Biochemist: The target is an antibiotic biosynthesis monooxygenase from Alcaligenaceae.

Target sequence: MFVNLIYFPEIKKGKEEAFLAWFDESNRRLSSFPGFVRRTLLEPVSAGQYVGLIEHASKKTFMDMHHSPTQAELRMLGRSIFDGEPDPQFYEIVRGV

Starting nanobody, numbered sequentially: QVQLVETGGGLVQAGGSLRLSCAASGRTFSIATMAWFRQAPGTEREFVALINRDGRAKYADSVKGRFVISRDNDKNMAYLQMNSLKSEDTAIYYCGASIYDAFGYGYHEGYYMYWGQGTQVTVSS

Predicted starting complex, target first:
């Protein structure tokens, strides 16, 4: 199972509610793609950055979704929220319960 | 519907320089990100550099300070100026492009939707 850990950059002043709404809308619109498993937003326990935890059946199904017009629209909307760009890191799950 | 053609590869002595060019044709006004990757025999394709439409660039650590990526949006060209070449820079260099802004994903070869056929760079020592 493929995992994308997205480290979000600093949220623009006054945009935290917009960021949370944007992530929820992304969940709603992207959950219908083949290979979707789960999307989770992690808040830092102390000061720091939000992290998106994105799970897909495979790297291929993730990249097919990522190349979609739907994902492109969501990325464009996201640019008004952040100072900078997300930092996605890719993983495979090899152990779990 | 984007075609990419790399030129400028060749044989060069260590410490020398080369400039690679990537010409895009077709629906080129929609290209948001252009990049260079390279592949040595027996390895996976490795990120070298990317440049977005507004000219912001990012580099692999191994080439920082030696390579400079640029683009000419009017001509739909990307360039890679390679200076202080080393034998470990020997590879086939591929130009990649996507119609979507990378938004952090440009280090990953799977992000790019279009690829050229590659141009060989050989650095002799």
């Amino acid at each position: 199972m493929f995992v994308n850990l997205i480290y979000f950059p600093e949220i623009k002043k006054g945009k935290e509610e917009a960021f949370l709404a944007w992530f929820d809308e992304s969940n709603r619109r992207l959950s219908s793609f083949p290979g979707f498993v789960r999307r989770t937003l992690l808040e830092p326990v102390s000061a720091g950055q939000y992290v998106g935890l994105i799970e897909h059946a495979s790297k291929k199904t993730f990249m097919d979704m990522h190349h979609s017009p739907t994902q492109a629209e969501l990325r464009m909307l996201g640019r008004s929220i952040f100072d900078g760009e997300p930092d996605p890191q890719f993983y495979e799950i090899v152990r779990g319960v | 519907q984007v075609q990419l053609v790399e030129t400028g590869g060749g044989l060069v002595q260590a410490g020398g320089s080369l400039r690679l060019s990537c010409a895009a044709s077709g629906r080129t006004f929609s290209i948001a990100t252009m990049a260079w990757f390279r592949q040595a025999p027996g390895t996976e394709r490795e990120f070298v550099a990317l440049i977005n439409r507004d000219g912001r660039a990012k580099y692999a650590d191994s080439v920082k300070g030696r390579f400079v990526i640029s683009r000419d949006n009017d001509k739909n060209m990307a360039y890679l100026q390679m200076n202080s070449l080393k034998s470990e820079d020997t590879a086939i260099y591929y130009c990649g492009a996507s119609i979507y802004d990378a938004f952090g994903y440009g280090y990953h070869e799977g992000y790019y939707m279009y690829w050229g056929q590659g141009t060989q760079v050989t650095v002799s020592s």

Structural biologist: Every structure and outcome here comes from computation, and none reflects a measured affinity.

Biochemist: What does the first trial, Y105L in the binder's CDR3, do?

Structural biologist: It is predicted to be very damaging. Y105 hydrogen-bonds to target N4 and rests against F62, H66, P88 and F90. With leucine, no reliable complex emerges, perhaps because this largely aromatic patch needs a flat ring.

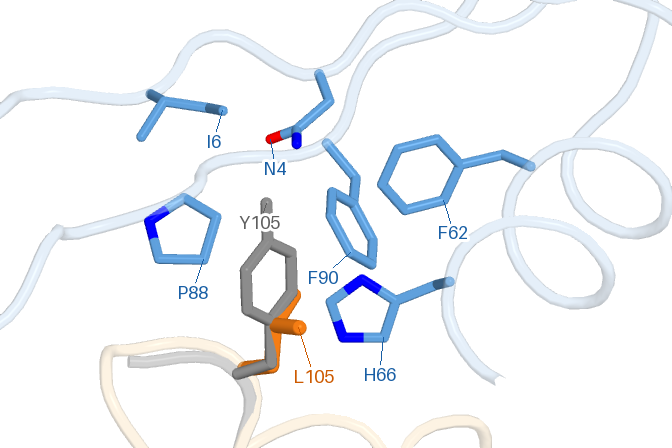
Y105L overlaid on the parent's pose near target N4, F62 and F90, with the old side chain gray, the new orange and target residues blue. Here and below, any dashes link polar atoms that lie close in one sampled model; the text goes by what most predictions agree on, which may be fewer bonds.

Biochemist: How about R56H and K58H in CDR2, with Y105N and H108L?

Structural biologist: That is a far poorer predicted binder, with an uncertain pose. It removes both CDR2 salt bridges to target E85, the Y105 ring, and the H108 side chain that hydrogen-bonds to target P88's backbone. Any could matter.

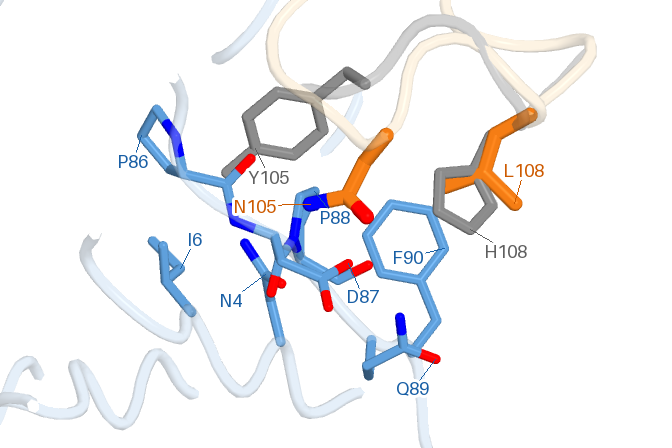
Y105N and H108L overlaid on the parent's pose near target N4, P88 and F90.

Biochemist: And Y105M alone?

Structural biologist: It is predicted to bind much worse, without settling on the target. Methionine is hydrophobic and flexible, yet apparently no better than leucine at replacing the ring.

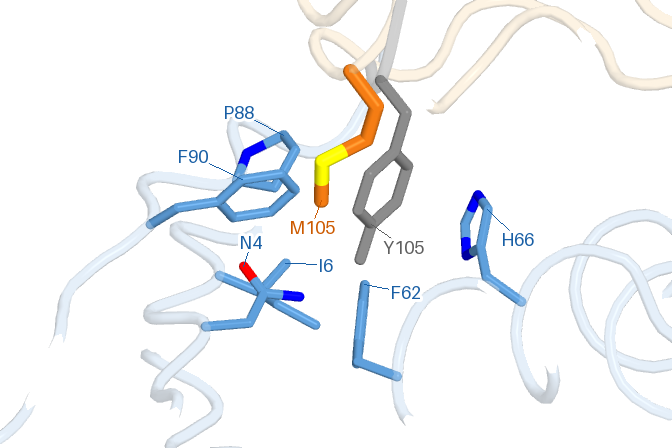
Y105M overlaid on the parent's pose near target F62, H66 and F90.

Biochemist: What happens with F103W in CDR3?

Structural biologist: It is predicted to be tolerated, with little change. F103 lies against target R75, R79, F82, E85 and P86. Tryptophan keeps these and adds W22 and G78, while binder Y100 gains a hydrogen bond to target H67's backbone. The larger ring seems to fit without benefit, so the starting design remains the parent sequence.

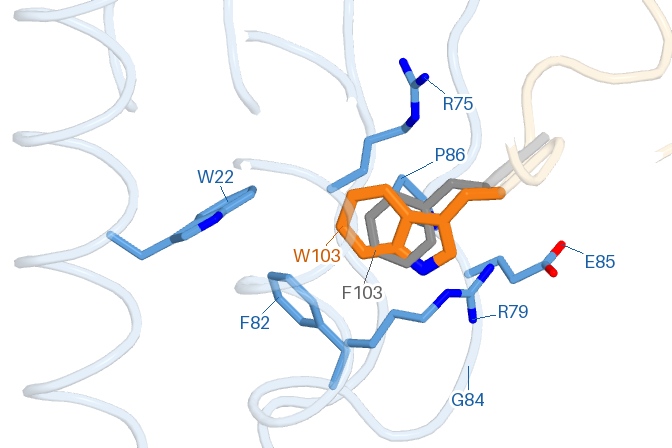
F103W among target W22, R75, R79 and F82.

Biochemist: What about R56Q, Y100W, Y105V and Y111F?

Structural biologist: Together they are computed to be highly unfavorable, leaving no dependable pose. Binder Y100 had touched target H67 and A72, and Y111 had bonded to H67 through its backbone. Losing the ring at 105 could suffice, though it isn't isolated here.

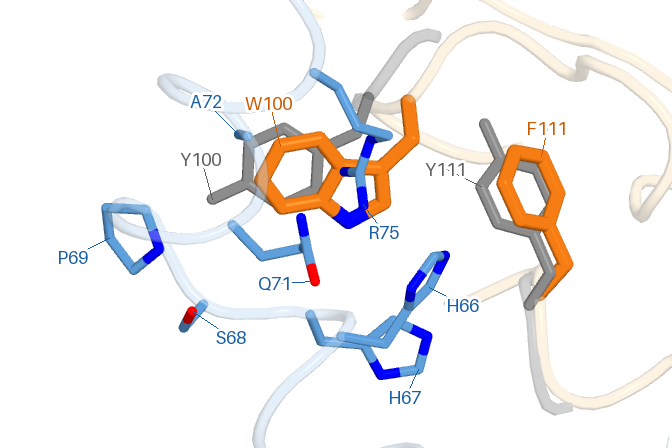
Y100W and Y111F overlaid on the parent's pose near target H67, P69 and A72.

Biochemist: And S98G, Y105F, G110V and M113K, all in CDR3?

Structural biologist: This is expected to be a much stronger binder, and becomes the parent sequence. F105 gives up target N4 and F62 but gains I6, keeping H66, P88 and F90. V110 retains glycine's backbone bond to target H67 and adds hydrophobic contact with F62, M63 and F90.

Binder K113 touches H67 as methionine did, and position 98 still makes no lasting contact. Binder E109 gains a salt bridge to target K59, and binder R56 no longer sits near the like-charged target R79. Fuller hydrophobic coverage is a plausible explanation, but no single replacement can take the credit.

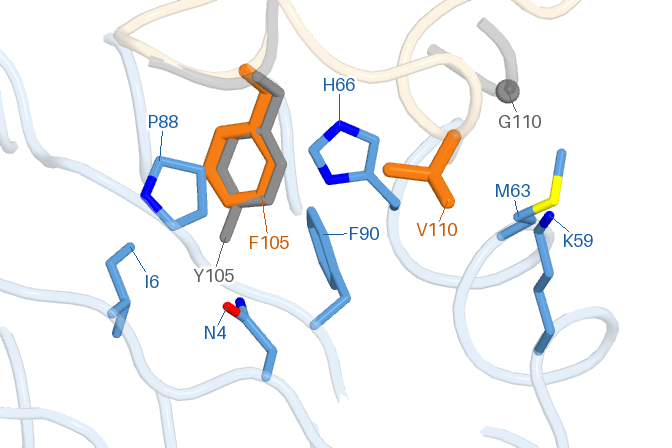
Y105F and G110V near target I6, M63, H66 and F90.

Biochemist: How do Y100I, D101S, Y111R and Y112L fare?

Structural biologist: They are predicted to be severely damaging, and the pose becomes doubtful. Binder D101 had a salt bridge to target R79 that serine cannot make. Three tyrosines near target H67, P69 and A72 also go, so the cause is unresolved.

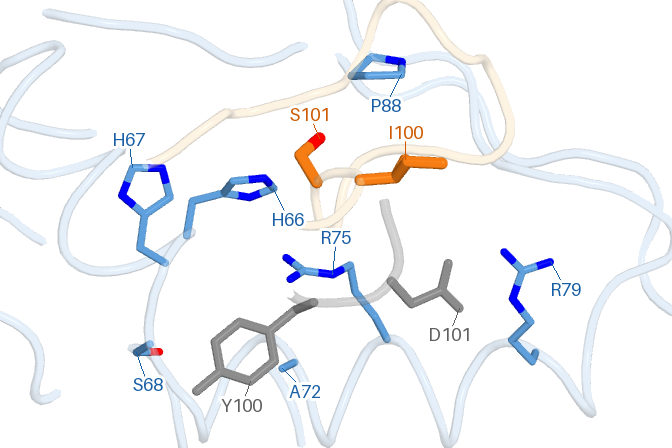
Y100I and D101S overlaid on the parent's pose near target A72, R75 and R79.

Biochemist: What does A57T do in CDR2?

Structural biologist: It is computed to be roughly neutral and isn't kept. Neither residue engages the target steadily, although binder R56 again approaches target R79.

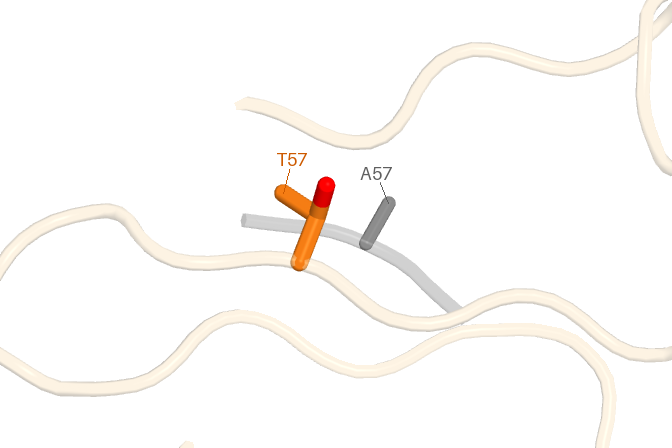
A57T, with no target residue close enough to draw.

Biochemist: And D101Q, F103I, G104M and F105W?

Structural biologist: The combination is predicted to bind far worse, with no trustworthy placement. The charge facing target R79 disappears and both phenylalanine sites change shape. Methionine might also crowd binder position 104, whose backbone had bonded to target E85.

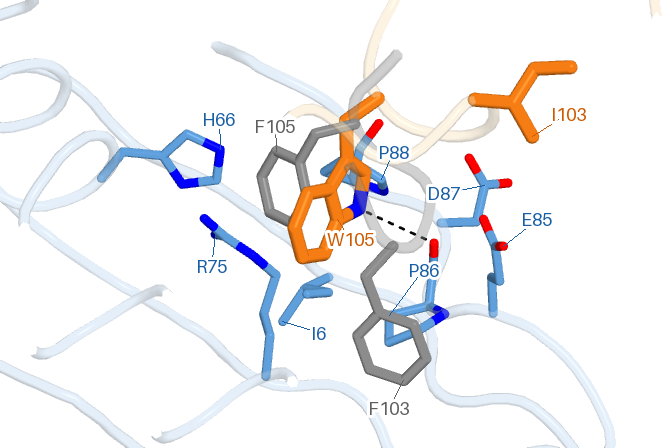
F105W and F103I near target I6, H66, R75 and P86.

Biochemist: What comes of Y100W, F103Y, F105N and Y112Q?

Structural biologist: A much poorer predicted binder, lacking a convincing pose. A small polar asparagine seems ill suited to replace F105 against target I6, P88 and F90, though the other replacements may contribute.

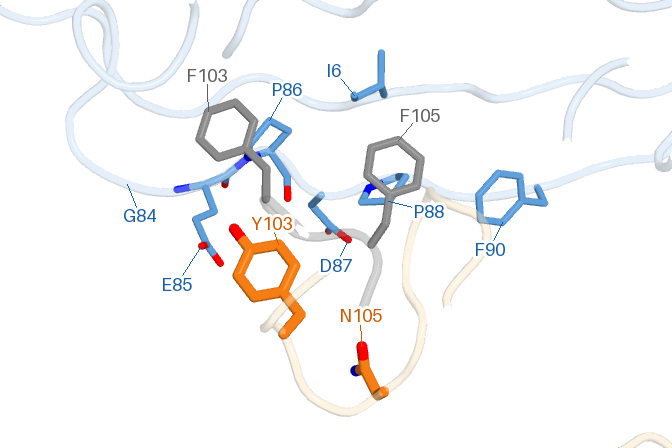
F103Y and F105N overlaid on the parent's pose near target I6, P86 and F90.

Biochemist: How about H108S in CDR3?

Structural biologist: It is computed to be strongly unfavorable. Histidine both touches target P88 and hydrogen-bonds to its backbone, whereas serine keeps only the contact with F90. Binder V110 also loses target M63, suggesting that histidine helps position the neighboring loop.

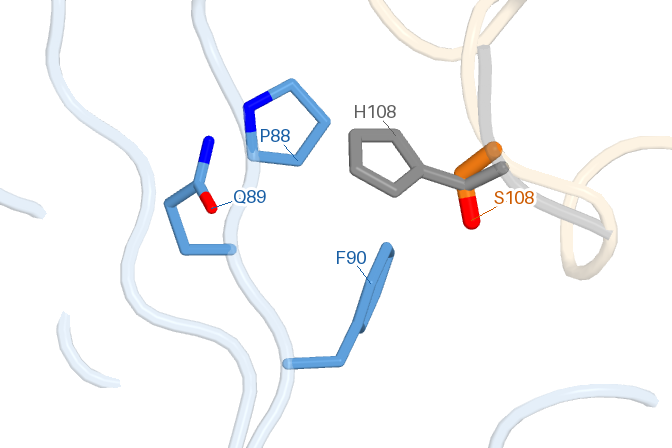
H108S beside target P88, Q89 and F90.

Biochemist: And K58R, F103M, F105Y and K113D?

Structural biologist: That is expected to be a far weaker binder, with no secure pose. Binder K58 has no steady contact in this parent sequence, and tyrosine at 105 was compatible with the starting pose. Losing the F103 ring or putting an acid beside target H67 might also matter, but the effects can't be separated.

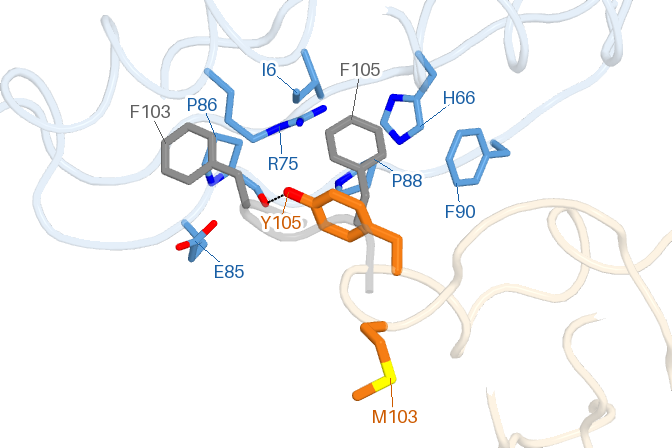
F105Y and F103M near target H66, R75, P86 and F90.

Biochemist: What about D101Y by itself?

Structural biologist: It is predicted to be very damaging, and no clear binding mode remains. Aspartate pairs with target R79 and bonds through its backbone to R75. Despite the nearby target E85, a small acid seems to suit these arginines better than a bulky neutral ring.

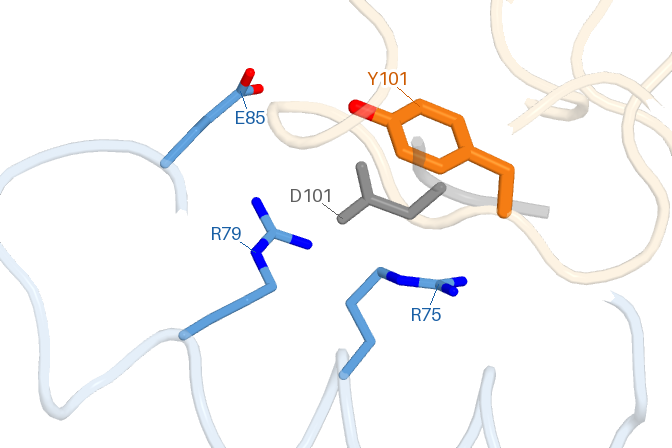
D101Y near target R75, R79 and E85.

Biochemist: And F103D?

Structural biologist: It is predicted to bind much worse, with the placement unresolved. Although target R75 and R79 flank this site, aspartate probably cannot replace the ring's broad contact with them, F82 and P86, and it may repel E85.

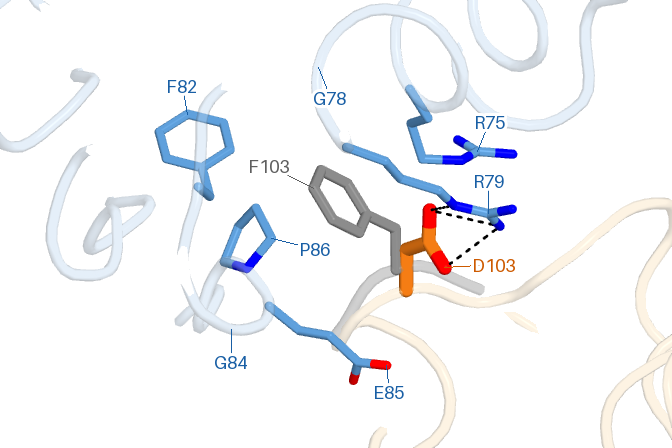
F103D among target R75, R79, F82 and E85.

Biochemist: How do F103N, G104Y, F105Y and Y111L turn out?

Structural biologist: They are computed to be highly unfavorable, yielding no credible complex. Another small polar residue at 103 could explain it, as could tyrosine's bulk where glycine approached target E85.

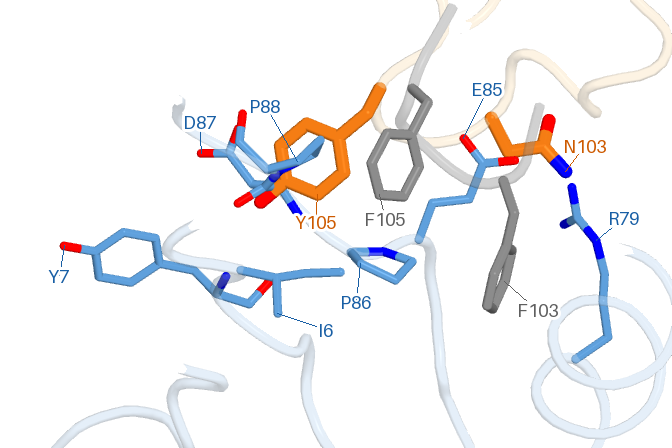
F105Y and F103N overlaid on the parent's pose near target I6, R79 and P86.

Biochemist: And Y100N, D101R, F103Y and F105A?

Structural biologist: This is a far poorer predicted binder, again without a reliable pose. Arginine at 101 would face the like-charged target R79, and alanine removes the ring against target H66 and F90. Both are plausible causes.

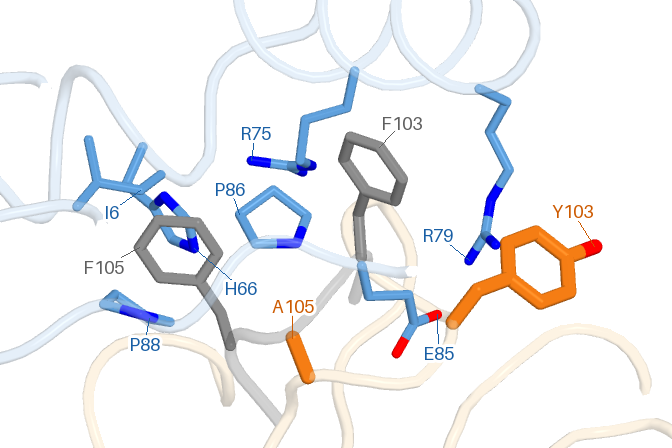
F103Y and F105A overlaid on the parent's pose near target H66, R75 and R79.

Biochemist: What does R56S do in CDR2?

Structural biologist: It is predicted to be advantageous, and joins the parent sequence. Neither arginine nor serine holds a steady target contact here, so the contacts don't explain the gain. Removing a positive charge that sometimes approaches target R79 is only a possibility.

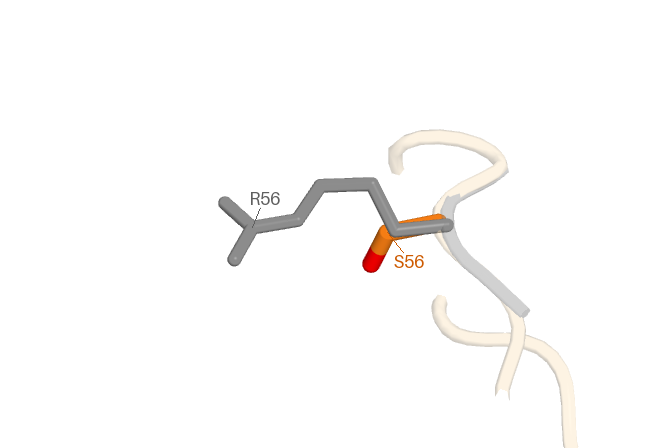
R56S, with no target residue near enough to show.

Biochemist: And G98S, F105Y, V110G and K113A?

Structural biologist: The result is expected to be a much weaker binder. Y105 regains target N4 and F62 but loses I6, and binder G104 gains a backbone bond to target E85. G110 keeps its bond to target H67 but loses valine's contacts with K59, F62, M63 and F90. A113 no longer reaches H67, and binder E109 loses its salt bridge. The added hydrogen bonds apparently don't offset these losses.

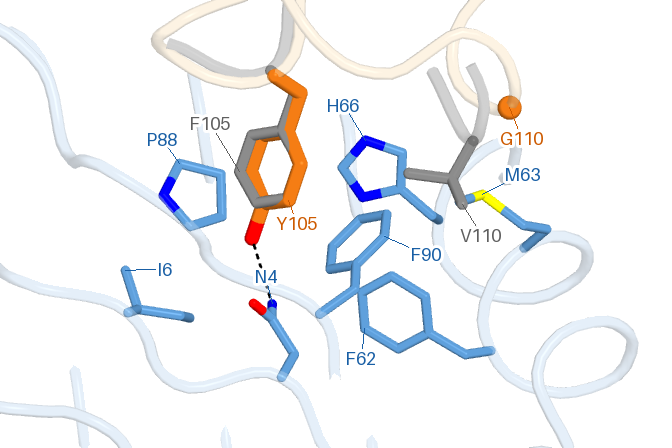
F105Y and V110G near target N4, F62, M63 and F90.

Biochemist: Which design is best overall, and what does this target want?

Structural biologist: The design carrying R56S, S98G, Y105F, G110V and M113K has a confidently modelled interface and is predicted to bind far better than the start.

Final sequence: QVQLVETGGGLVQAGGSLRLSCAASGRTFSIATMAWFRQAPGTEREFVALINRDGSAKYADSVKGRFVISRDNDKNMAYLQMNSLKSEDTAIYYCGAGIYDAFGFGYHEVYYKYWGQGTQVTVSS

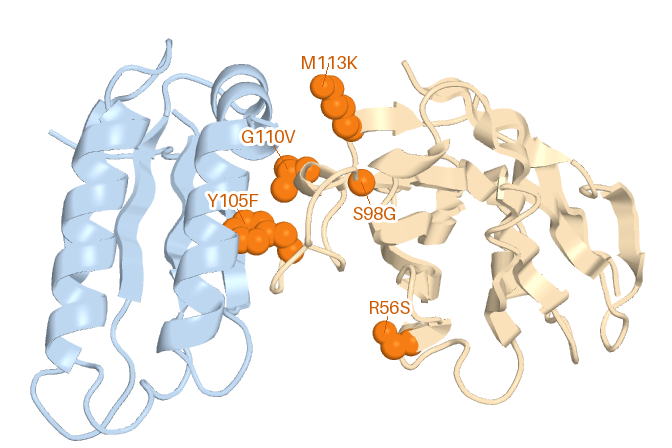
The whole final complex, with the target pale blue, the binder pale orange and side chains differing from the start as orange spheres.

Structural biologist: The predictions favor an interface carried by CDR3, with two aromatic anchors: phenylalanine or tryptophan at 103 against target R75, R79, F82 and P86, and phenylalanine at 105 against target I6, H66, P88 and F90. They also favor aspartate at 101 facing target R79 and histidine at 108 bonding to target P88's backbone.

Valine at 110 covers target F62 and M63, with binder E109 paired to target K59 and binder K113 against target H67. However, F105, V110, K113 and G98 are supported only as a group. In CDR2, serine is preferred to arginine at 56.

The predictions argue against aliphatic side chains at 105, an acid at 103, tyrosine in place of the acid at 101, and shortening 108 to serine.